Nanobody substitutions against a Catellatospora DUF1876 protein

The target was a DUF1876 domain-containing protein from Catellatospora, possibly a single domain of it.

Target sequence: MANRTRWIIELDIEEDSEERSTYAVARLRRDGAVLEATGTAHRHPRDLDLARVGDDLAAARALVELASALQTDAGQVLEKFGANPPPQP

Starting nanobody (VHH), numbered sequentially along the chain: QVQLQESGGGLVQPGGSLRLSCAASGRIPSSRFMSWFRQAPGKEREFVATASVARNIKFYADSVQGRFTVSRDNAKNTVYLQMNSLKPEDTAVYYCAISRGLGGEDSVTYWGQGTQVTVSS

Co-folded model of the target and the binder:
């Protein structure tokens, strides 16, 4: 078996038609903790009322926030070890 | 220079709720996190929850996920920890902290003084 790590990201999406808003929460469970990021999409009253567009936008925004958190975490680890990759010959 | 003041600790019965507050007395860079740690008697201090100052990012220890909610009030420069469904195992001194990232204590740049939470019949 190859040395592999598998992560599962769960997305929970909630639509609020009264507020014309969609909310997404992305959750990544890792190392005994849960990283949680949220995204929203707000539909103008004159926009097309397609639920899927709101879902896609909110989910994408949540995933962007999650990616940012992972980059921050990686940066903190690298700062602990000097922050630079080894020089190339 | 940042100083942190925790409040809201106390004695509560199992199943009860408590809300901790932590006010910061200085400017916190938007790239930072406001975090909660706790230390039970005879144990190492452990991570509980954190919220990004500027972004929609929260991080929870598995032991508190679903029961605790971290939140921020930007106008008051304050982080909160809403603790629901409290268990005797949640008994600890709770510390507010400012951190550079999602790592454990190594990323902490400022610590508060701590507030005692006791969950007991």
């Amino acid at each position: 078996m190859a040395n592999r790590t598998r992560w599962i990201i769960e997305l929970d999406i909630e639509e609020d038609s009264e507020e014309r808003s969609t909310y997404a929460v992305a959750r990544l469970r890792r190392d005994g903790a849960v990283l949680e990021a949220t995204g929203t999409a707000h539909r103008h009253p004159r926009d097309l009322d397609l639920a899927r567009v709101g879902d896609d936008l909110a989910a994408a925004r949540a995933l962007v926030e999650l990616a940012s958190a992972l980059q921050t975490d990686a940066g903190q680890v690298l700062e602990k070890f000097g922050a630079n990759p080894p020089p190339q010959p | 220079q940042v100083q942190l003041q925790e409040s809201g600790g106390g004695l509560v019965q199992p199943g009860g709720s408590l809300r901790l507050s932590c006010a910061a007395s200085g400017r916190i860079p938007s790239s930072r996190f406001m975090s909660w740690f706790r230390q039970a008697p005879g144990k190492e201090r452990e991570f509980v929850a954190t919220a990004s100052v500027a972004r929609n990012i929260k991080f929870y220890a598995d032991s508190v996920q679903g029961r605790f909610t971290v939140s921020r009030d930007n106008a008051k420069n304050t982080v909160y920890l809403q603790m629901n469904s409290l268990k005797p195992e949640d008994t600890a001194v709770y510390y507010c902290a400012i951190s550079r990232g999602l790592g454990g204590e190594d990323s902490v740049t400022y610590w508060g003084q701590g507030t005692q939470v006791t969950v007991s019949s």

All structures were predicted, and every effect on binding was computed from those models rather than measured.

The first mutant carried F59→A in the binder's CDR2, and its predicted affinity increased relative to the starting design. F59 had lain across the target's strand residues A33, V34 and L35, whereas alanine kept only the contact with L35. Lost contacts do not explain a gain, but the ring may have been too bulky for CDR2 to settle well against the strand. This mutant became the reference, the best design so far and the base for further substitutions.

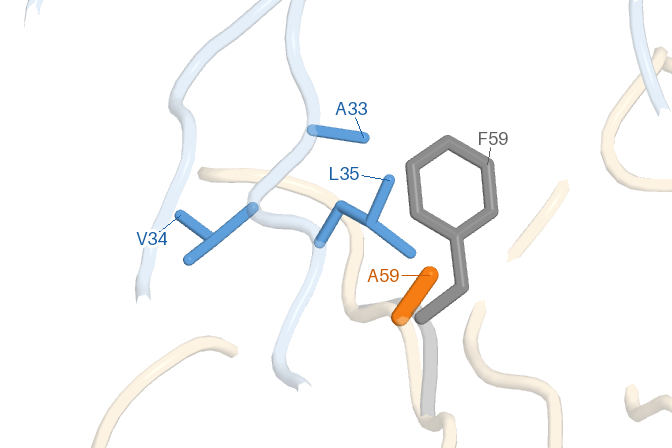
F59→A beside target A33, V34 and L35, with the old side chain in gray, the new one in orange and target residues in blue. Dashes in these pictures mark polar contacts in a single prediction; a bond that most other predictions lack is treated as absent in the text.

In silico, the affinity of the CDR3 mutant R100→A was on par with the reference. Arginine and alanine both only grazed the target's helical residues T72 and Q76, and binder L102 gained a backbone hydrogen bond to target D73. The long side chain apparently contributed little in this background. The reference was unchanged.

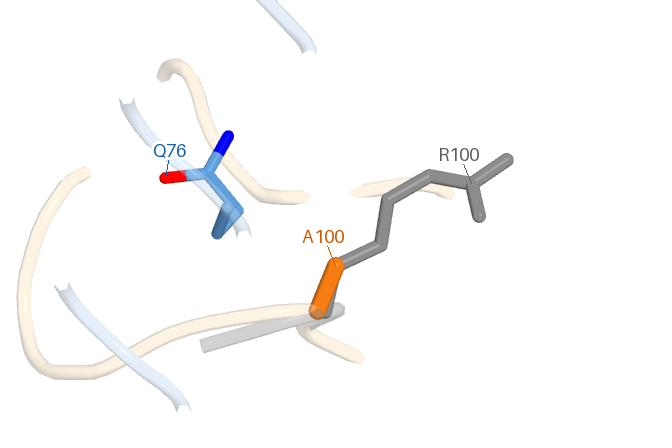
R100→A with target Q76.

The predicted effect of R55→N in CDR2 was to reduce target engagement relative to the reference. R55 had rested against the target helix, forming a salt bridge with E65 and a hydrogen bond to S68. The shorter, neutral asparagine scarcely reached E65. Binder N56 also lost its packing against target T38 and its backbone hydrogen bond to E65, and binder L102 left target A69. This suggested that arginine's reach and charge helped to seat the surrounding loops. The substitution was dropped.

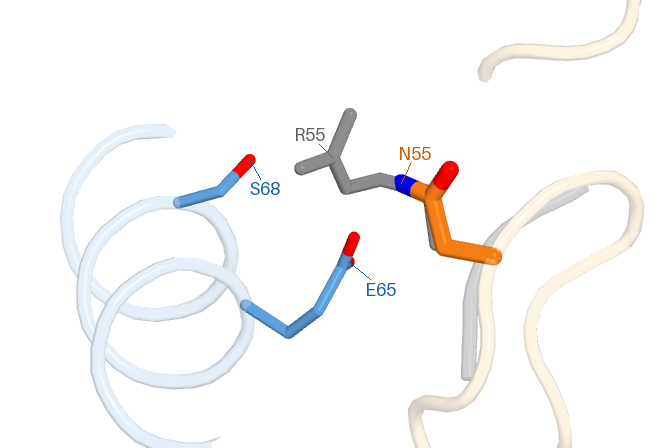
R55→N with target E65 and S68.

With R55→V and K58→R together in CDR2, modelled affinity decreased relative to the reference. Valine still touched target E65 but could supply neither the salt bridge nor the hydrogen bond to S68. R58 kept the backbone-to-backbone hydrogen bond that lysine had made with target E36. The loss of R55 was the likelier cause, given the asparagine result, although the pair did not separate the effects. Neither substitution was kept.

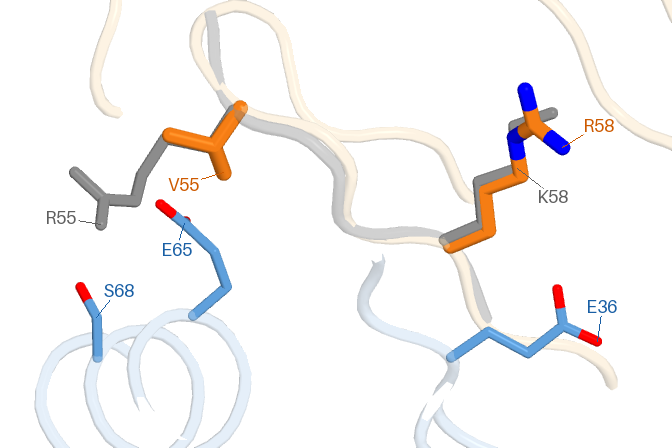
R55→V and K58→R with target E36, E65 and S68.

The computed affinity of the CDR3 mutant G101→V declined relative to the reference. Glycine had only brushed target T72 and Q76. Valine packed against Q76, but binder R55 lost its packing against target E65. A branched side chain may have restricted the loop or nudged the binder out of position, at a cost the new contact did not repay. Glycine stayed.

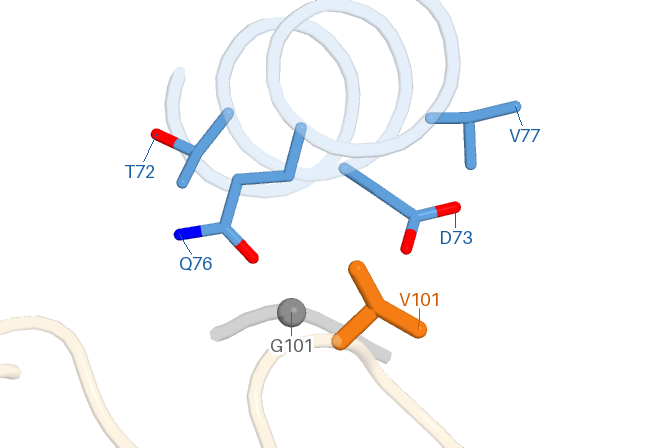
G101→V with target T72, D73, Q76 and V77.

Combining G103→R and D106→E in CDR3 left predicted engagement comparable to the reference. Where glycine had hardly met target D73, arginine formed salt bridges with D31 and D73, hydrogen-bonded to the D31 backbone and lay against A33. It also came close to the like charge of target R30. E106 preserved the salt bridge with target K80 and added packing there. Repulsion from R30, or the cost of ordering longer side chains, may have offset the additions. The reference stood.

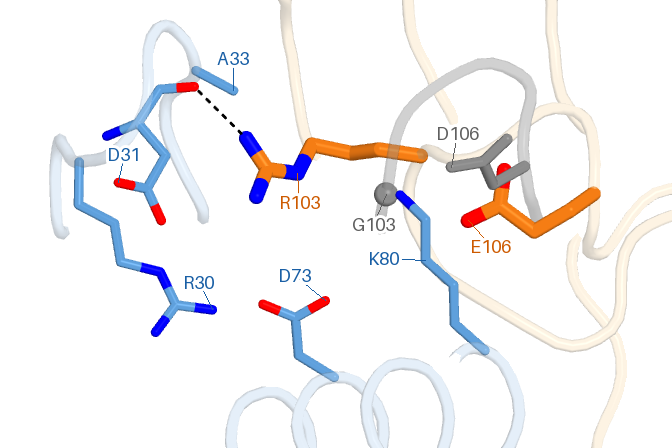
G103→R and D106→E with target R30, D31, A33, D73 and K80.

The next mutant paired K58→T in CDR2 with S107→G in CDR3, and its predicted affinity fell below that of the reference. T58 retained the main-chain hydrogen bond with target E36, while glycine gave up most of the contact that S107 had made with target Q76. This mutant alone could not show which substitution was responsible, and it was set aside.

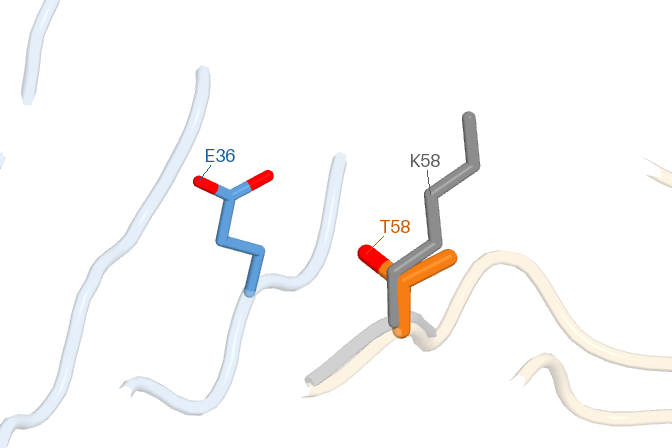
K58→T with target E36.

In silico, K58→T by itself also lowered affinity relative to the reference. The backbone bond with target E36 persisted, and binder Y60 gained packing against target V34, so the contacts did not explain the decline. Lysine's positive charge may have suited the acidic surroundings of E36. The threonine was enough to cause a loss without S107→G, and K58 was retained.

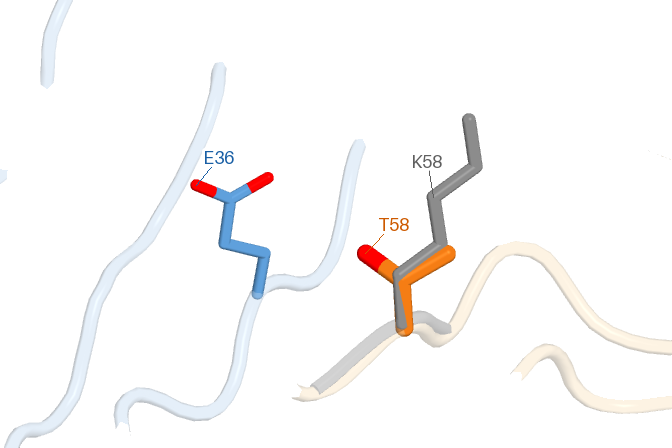
K58→T alone, with target E36.

The modelled effect of D106→I in CDR3 was weaker engagement than the reference. Aspartate had formed a salt bridge with K80 on the target helix. Isoleucine instead packed against K80 and F81 and made a backbone hydrogen bond to K80, while binder L102 gained one to target D73. A nonpolar side chain seemed a poor partner for the lysine's charged tip, despite the added packing. It was not carried forward.

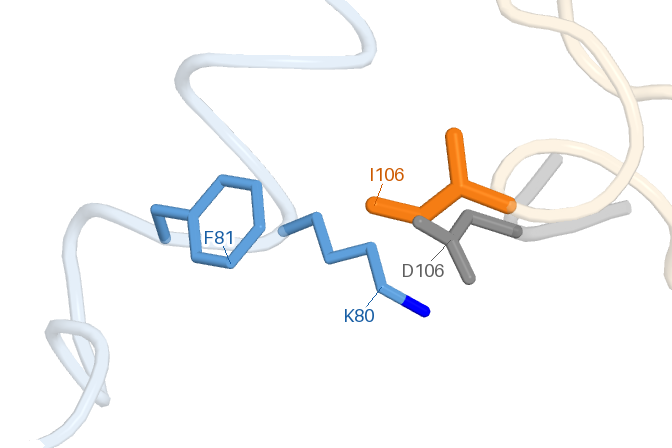
D106→I with target K80 and F81.

With N56→W in CDR2, predicted affinity matched the reference. Tryptophan preserved the backbone pairing and packing with target T38. It traded asparagine's backbone hydrogen bond to target E65 for packing against that residue, while binder I57 lost its own E65 contact. The position evidently had room for a large ring, but the gains and losses appeared to cancel. The reference was unchanged.

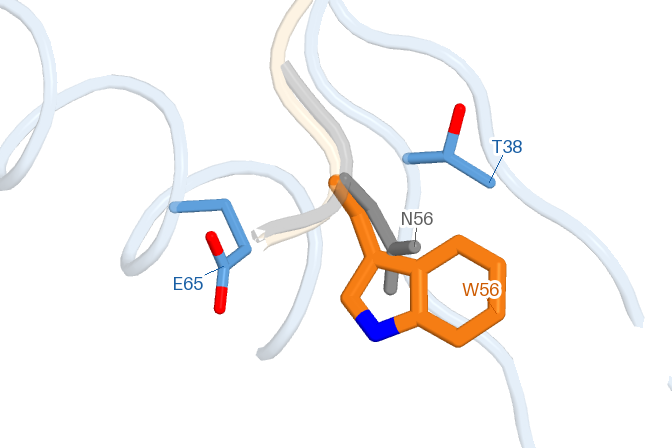
N56→W with target T38 and E65.

The computed affinity of the CDR3 mutant S107→T was level with the reference. Serine had rested against target Q76, which threonine only skimmed, and binder L102 lost its packing against target D73. Neither contact seemed decisive here, and serine stayed.

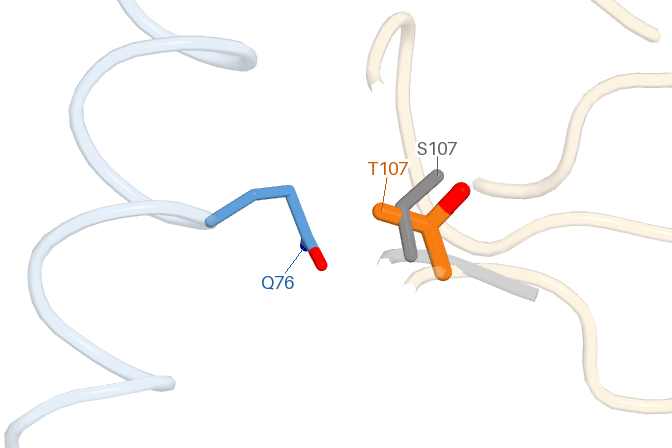
S107→T with target Q76.

Predicted engagement with D106→S was comparable to the reference. Serine replaced the salt bridge to target K80 with a hydrogen bond and packing, and binder L102 gained a backbone hydrogen bond to target D73. Taken with the glutamate and isoleucine mutants, this suggested that K80 favored a polar partner but did not require a charged one. D106 remained.

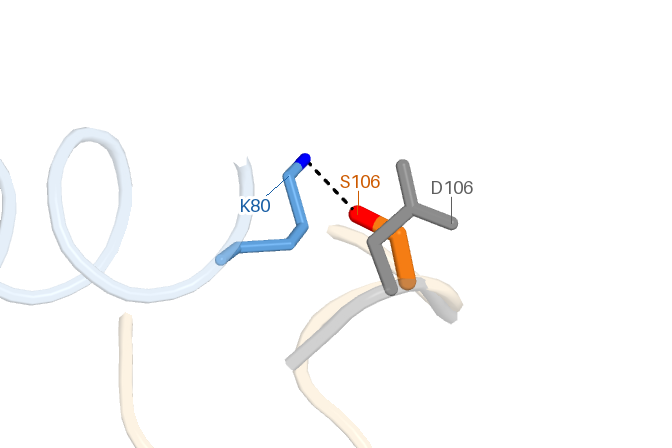
D106→S with target K80.

With I57→K in CDR2, predicted affinity dropped far below the reference. Isoleucine had sat against E65 and A69 on the target helix. The mutant could not be placed on the target with confidence, so no new contacts could be assigned. A plausible reading was that lysine put a charge into a partly buried site suited to a hydrophobic group. It was discarded.

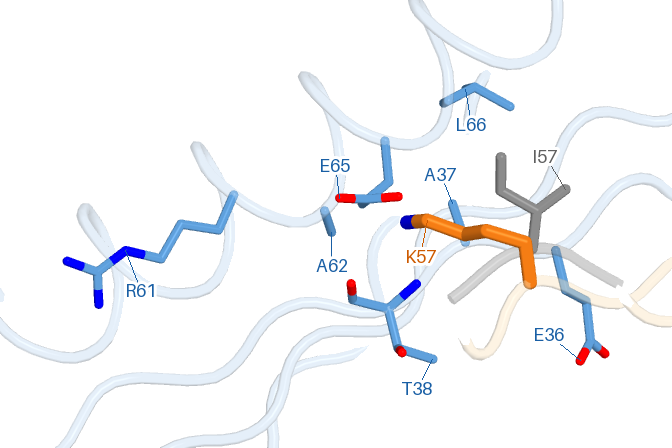
I57→K laid onto the earlier design's pose, with target E36, A37, T38, R61, A62, E65 and L66.

In silico, N56→H in CDR2 together with G103→V in CDR3 improved affinity over the reference. Histidine kept the backbone hydrogen bonds with target T38 and E65, and its packing shifted from T38 to E65. V103 lightly touched target A33, where glycine had lightly touched D73, and binder framework residue D62 gained packing against target R29. The ring may have fitted well against the helix, or valine may have steadied CDR3, but neither could be credited alone. The double mutant became the reference.

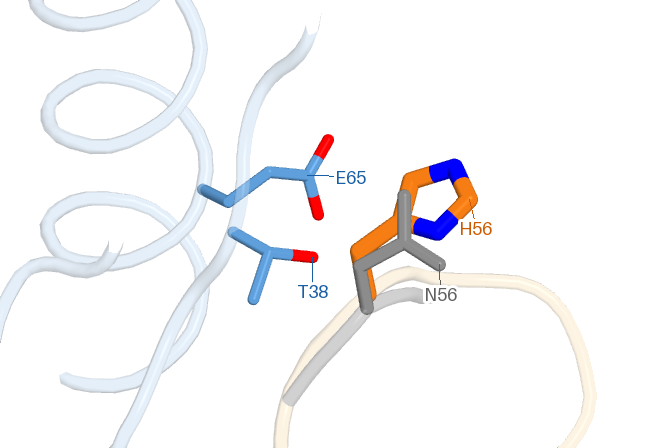
N56→H with target T38 and E65.

The modelled effect of V103→R left engagement comparable to the new reference. Valine had made only marginal contact with target A33, whereas arginine packed against D31 and A33 and hydrogen-bonded to the D31 backbone. As in the earlier mutant containing R103, extra contacts brought no clear benefit, perhaps because the position was peripheral. Valine was kept.

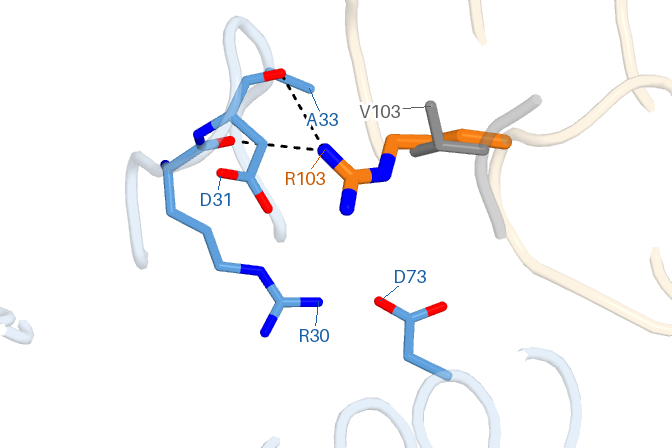
V103→R with target R30, D31, A33 and D73.

With R55→P and the reversion V103→G, predicted affinity decreased sharply relative to the reference. Proline lay against target S68 and A69, without arginine's salt bridge to E65 or hydrogen bond to S68. Binder H56 lost its backbone pairing with target T38, though it gained another hydrogen bond there, and it no longer packed against E65. Binder F33 in CDR1 left target T72, and G103 only grazed target D73. Proline's constrained backbone probably distorted CDR2, although a contribution from the reversion could not be excluded. Both were dropped.

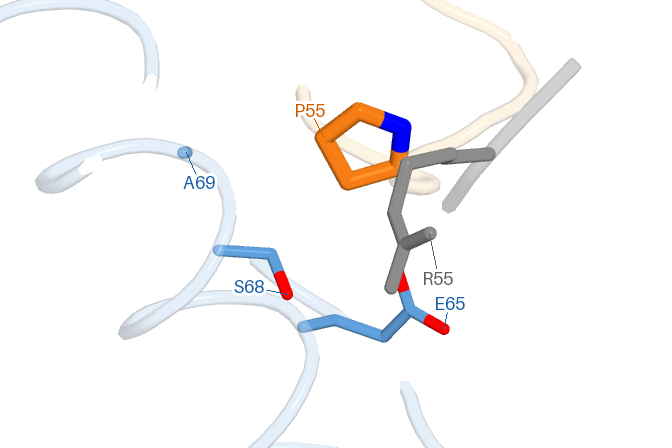
R55→P with target E65, S68 and A69.

The computed affinity of the R55→L mutant declined relative to the reference. Leucine preserved packing against target E65 but lost the salt bridge and the hydrogen bond to S68. Binder R100 also lost a salt bridge with target E79, present in this reference, while gaining a hydrogen bond to Q76. Like the other replacements at position 55, this suggested that packing could not stand in for arginine's polar interactions. R55 stayed.

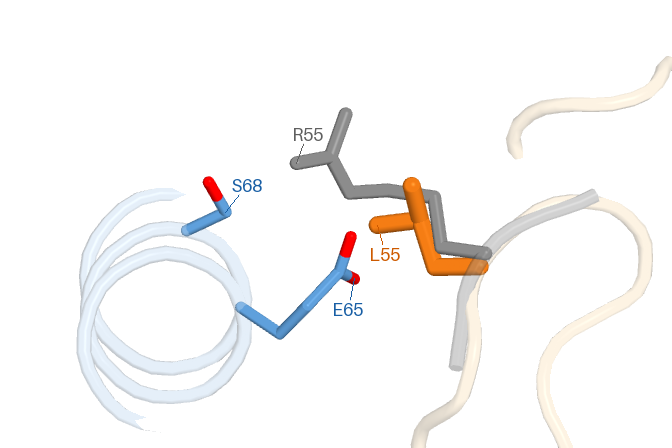
R55→L with target E65 and S68.

The predicted effect of I57→F was improved engagement relative to the reference. Isoleucine had contacted target E65 and A69, both on the helix. Phenylalanine kept A69 and reached L66 on the helix and L35 on the strand, apparently filling a hydrophobic groove between them. That reading also fitted the result with lysine. Binder R55 gained packing against target S68 and binder D106 a backbone hydrogen bond to K80, while binder D62 lost its packing against R29. This mutant became the reference.

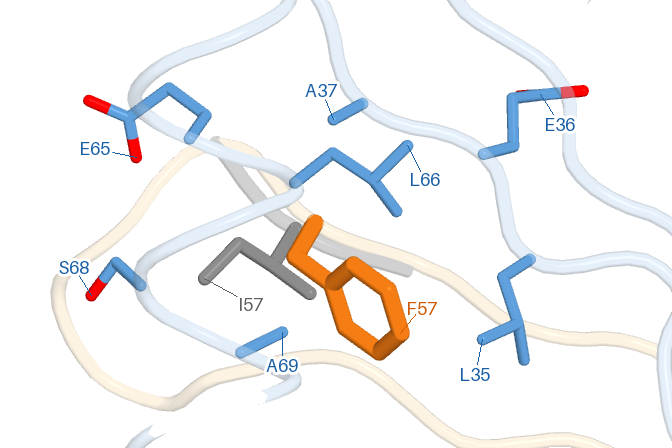
I57→F with target L35, E36, A37, E65, L66, S68 and A69.

In silico, the paired reversions H56→N and A59→F left affinity far below the reference. Asparagine made the same contacts with target T38 and E65 as histidine, and F59 again covered target A33, V34 and L35. Binder F57 lost target L66 and picked up A37 and S68, while binder R55 and R100 lost packing against target S68 and Q76, respectively. The restored ring may have crowded F57 out of its groove. That would agree with the earlier benefit of F59→A, but these reversions were not tested separately. Neither was kept.

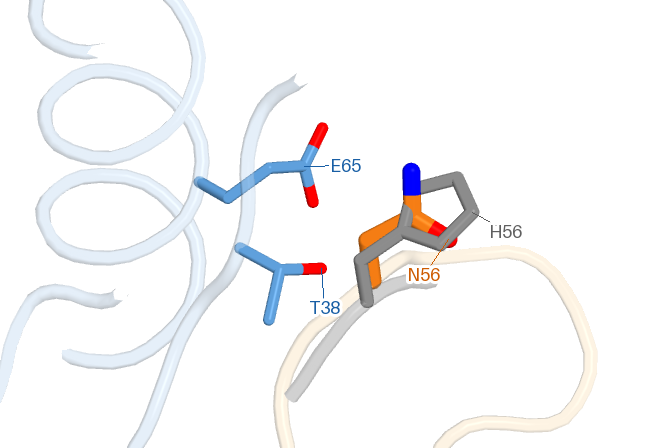
H56→N with target T38 and E65.

The best design overall carried N56→H, I57→F, F59→A and G103→V. It had a confidently modelled interface and was predicted to bind far better than the starting nanobody.

Final sequence: QVQLQESGGGLVQPGGSLRLSCAASGRIPSSRFMSWFRQAPGKEREFVATASVARHFKAYADSVQGRFTVSRDNAKNTVYLQMNSLKPEDTAVYYCAISRGLVGEDSVTYWGQGTQVTVSS

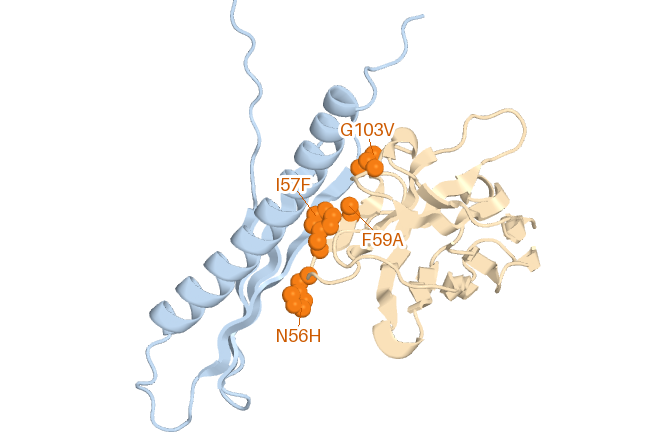
The final complex, with the target in pale blue, the binder in pale orange and side chains that differ from the start as orange spheres.

The predictions favored a binder that paired with the target's strand while gripping the adjacent helix. Binder H56, K58, Y60 and D62 made backbone hydrogen bonds with target T38, E36, V34 and G32, respectively, and D62 added a salt bridge with R29. The preferred side chains were arginine at binder position 55 for target E65 and S68, a hydrophobic ring at 57 for L35, L66 and A69, and a small residue at 59 beside L35. Lysine was favored over threonine at 58. Position 56 tolerated varied sizes, and histidine there improved the prediction in combination with V103.

Farther along the helix, binder F33 met target T72, L102 met D73 as well as the strand's L35, and R100 reached Q76 and E79, although R100 had been dispensable in an earlier background. The models favored glycine over valine at binder position 101 and a polar residue at 106 facing target K80, while arginine at 103 offered no clear gain. They argued against replacing R55, putting lysine at 57, restoring the ring at 59, or placing isoleucine opposite K80.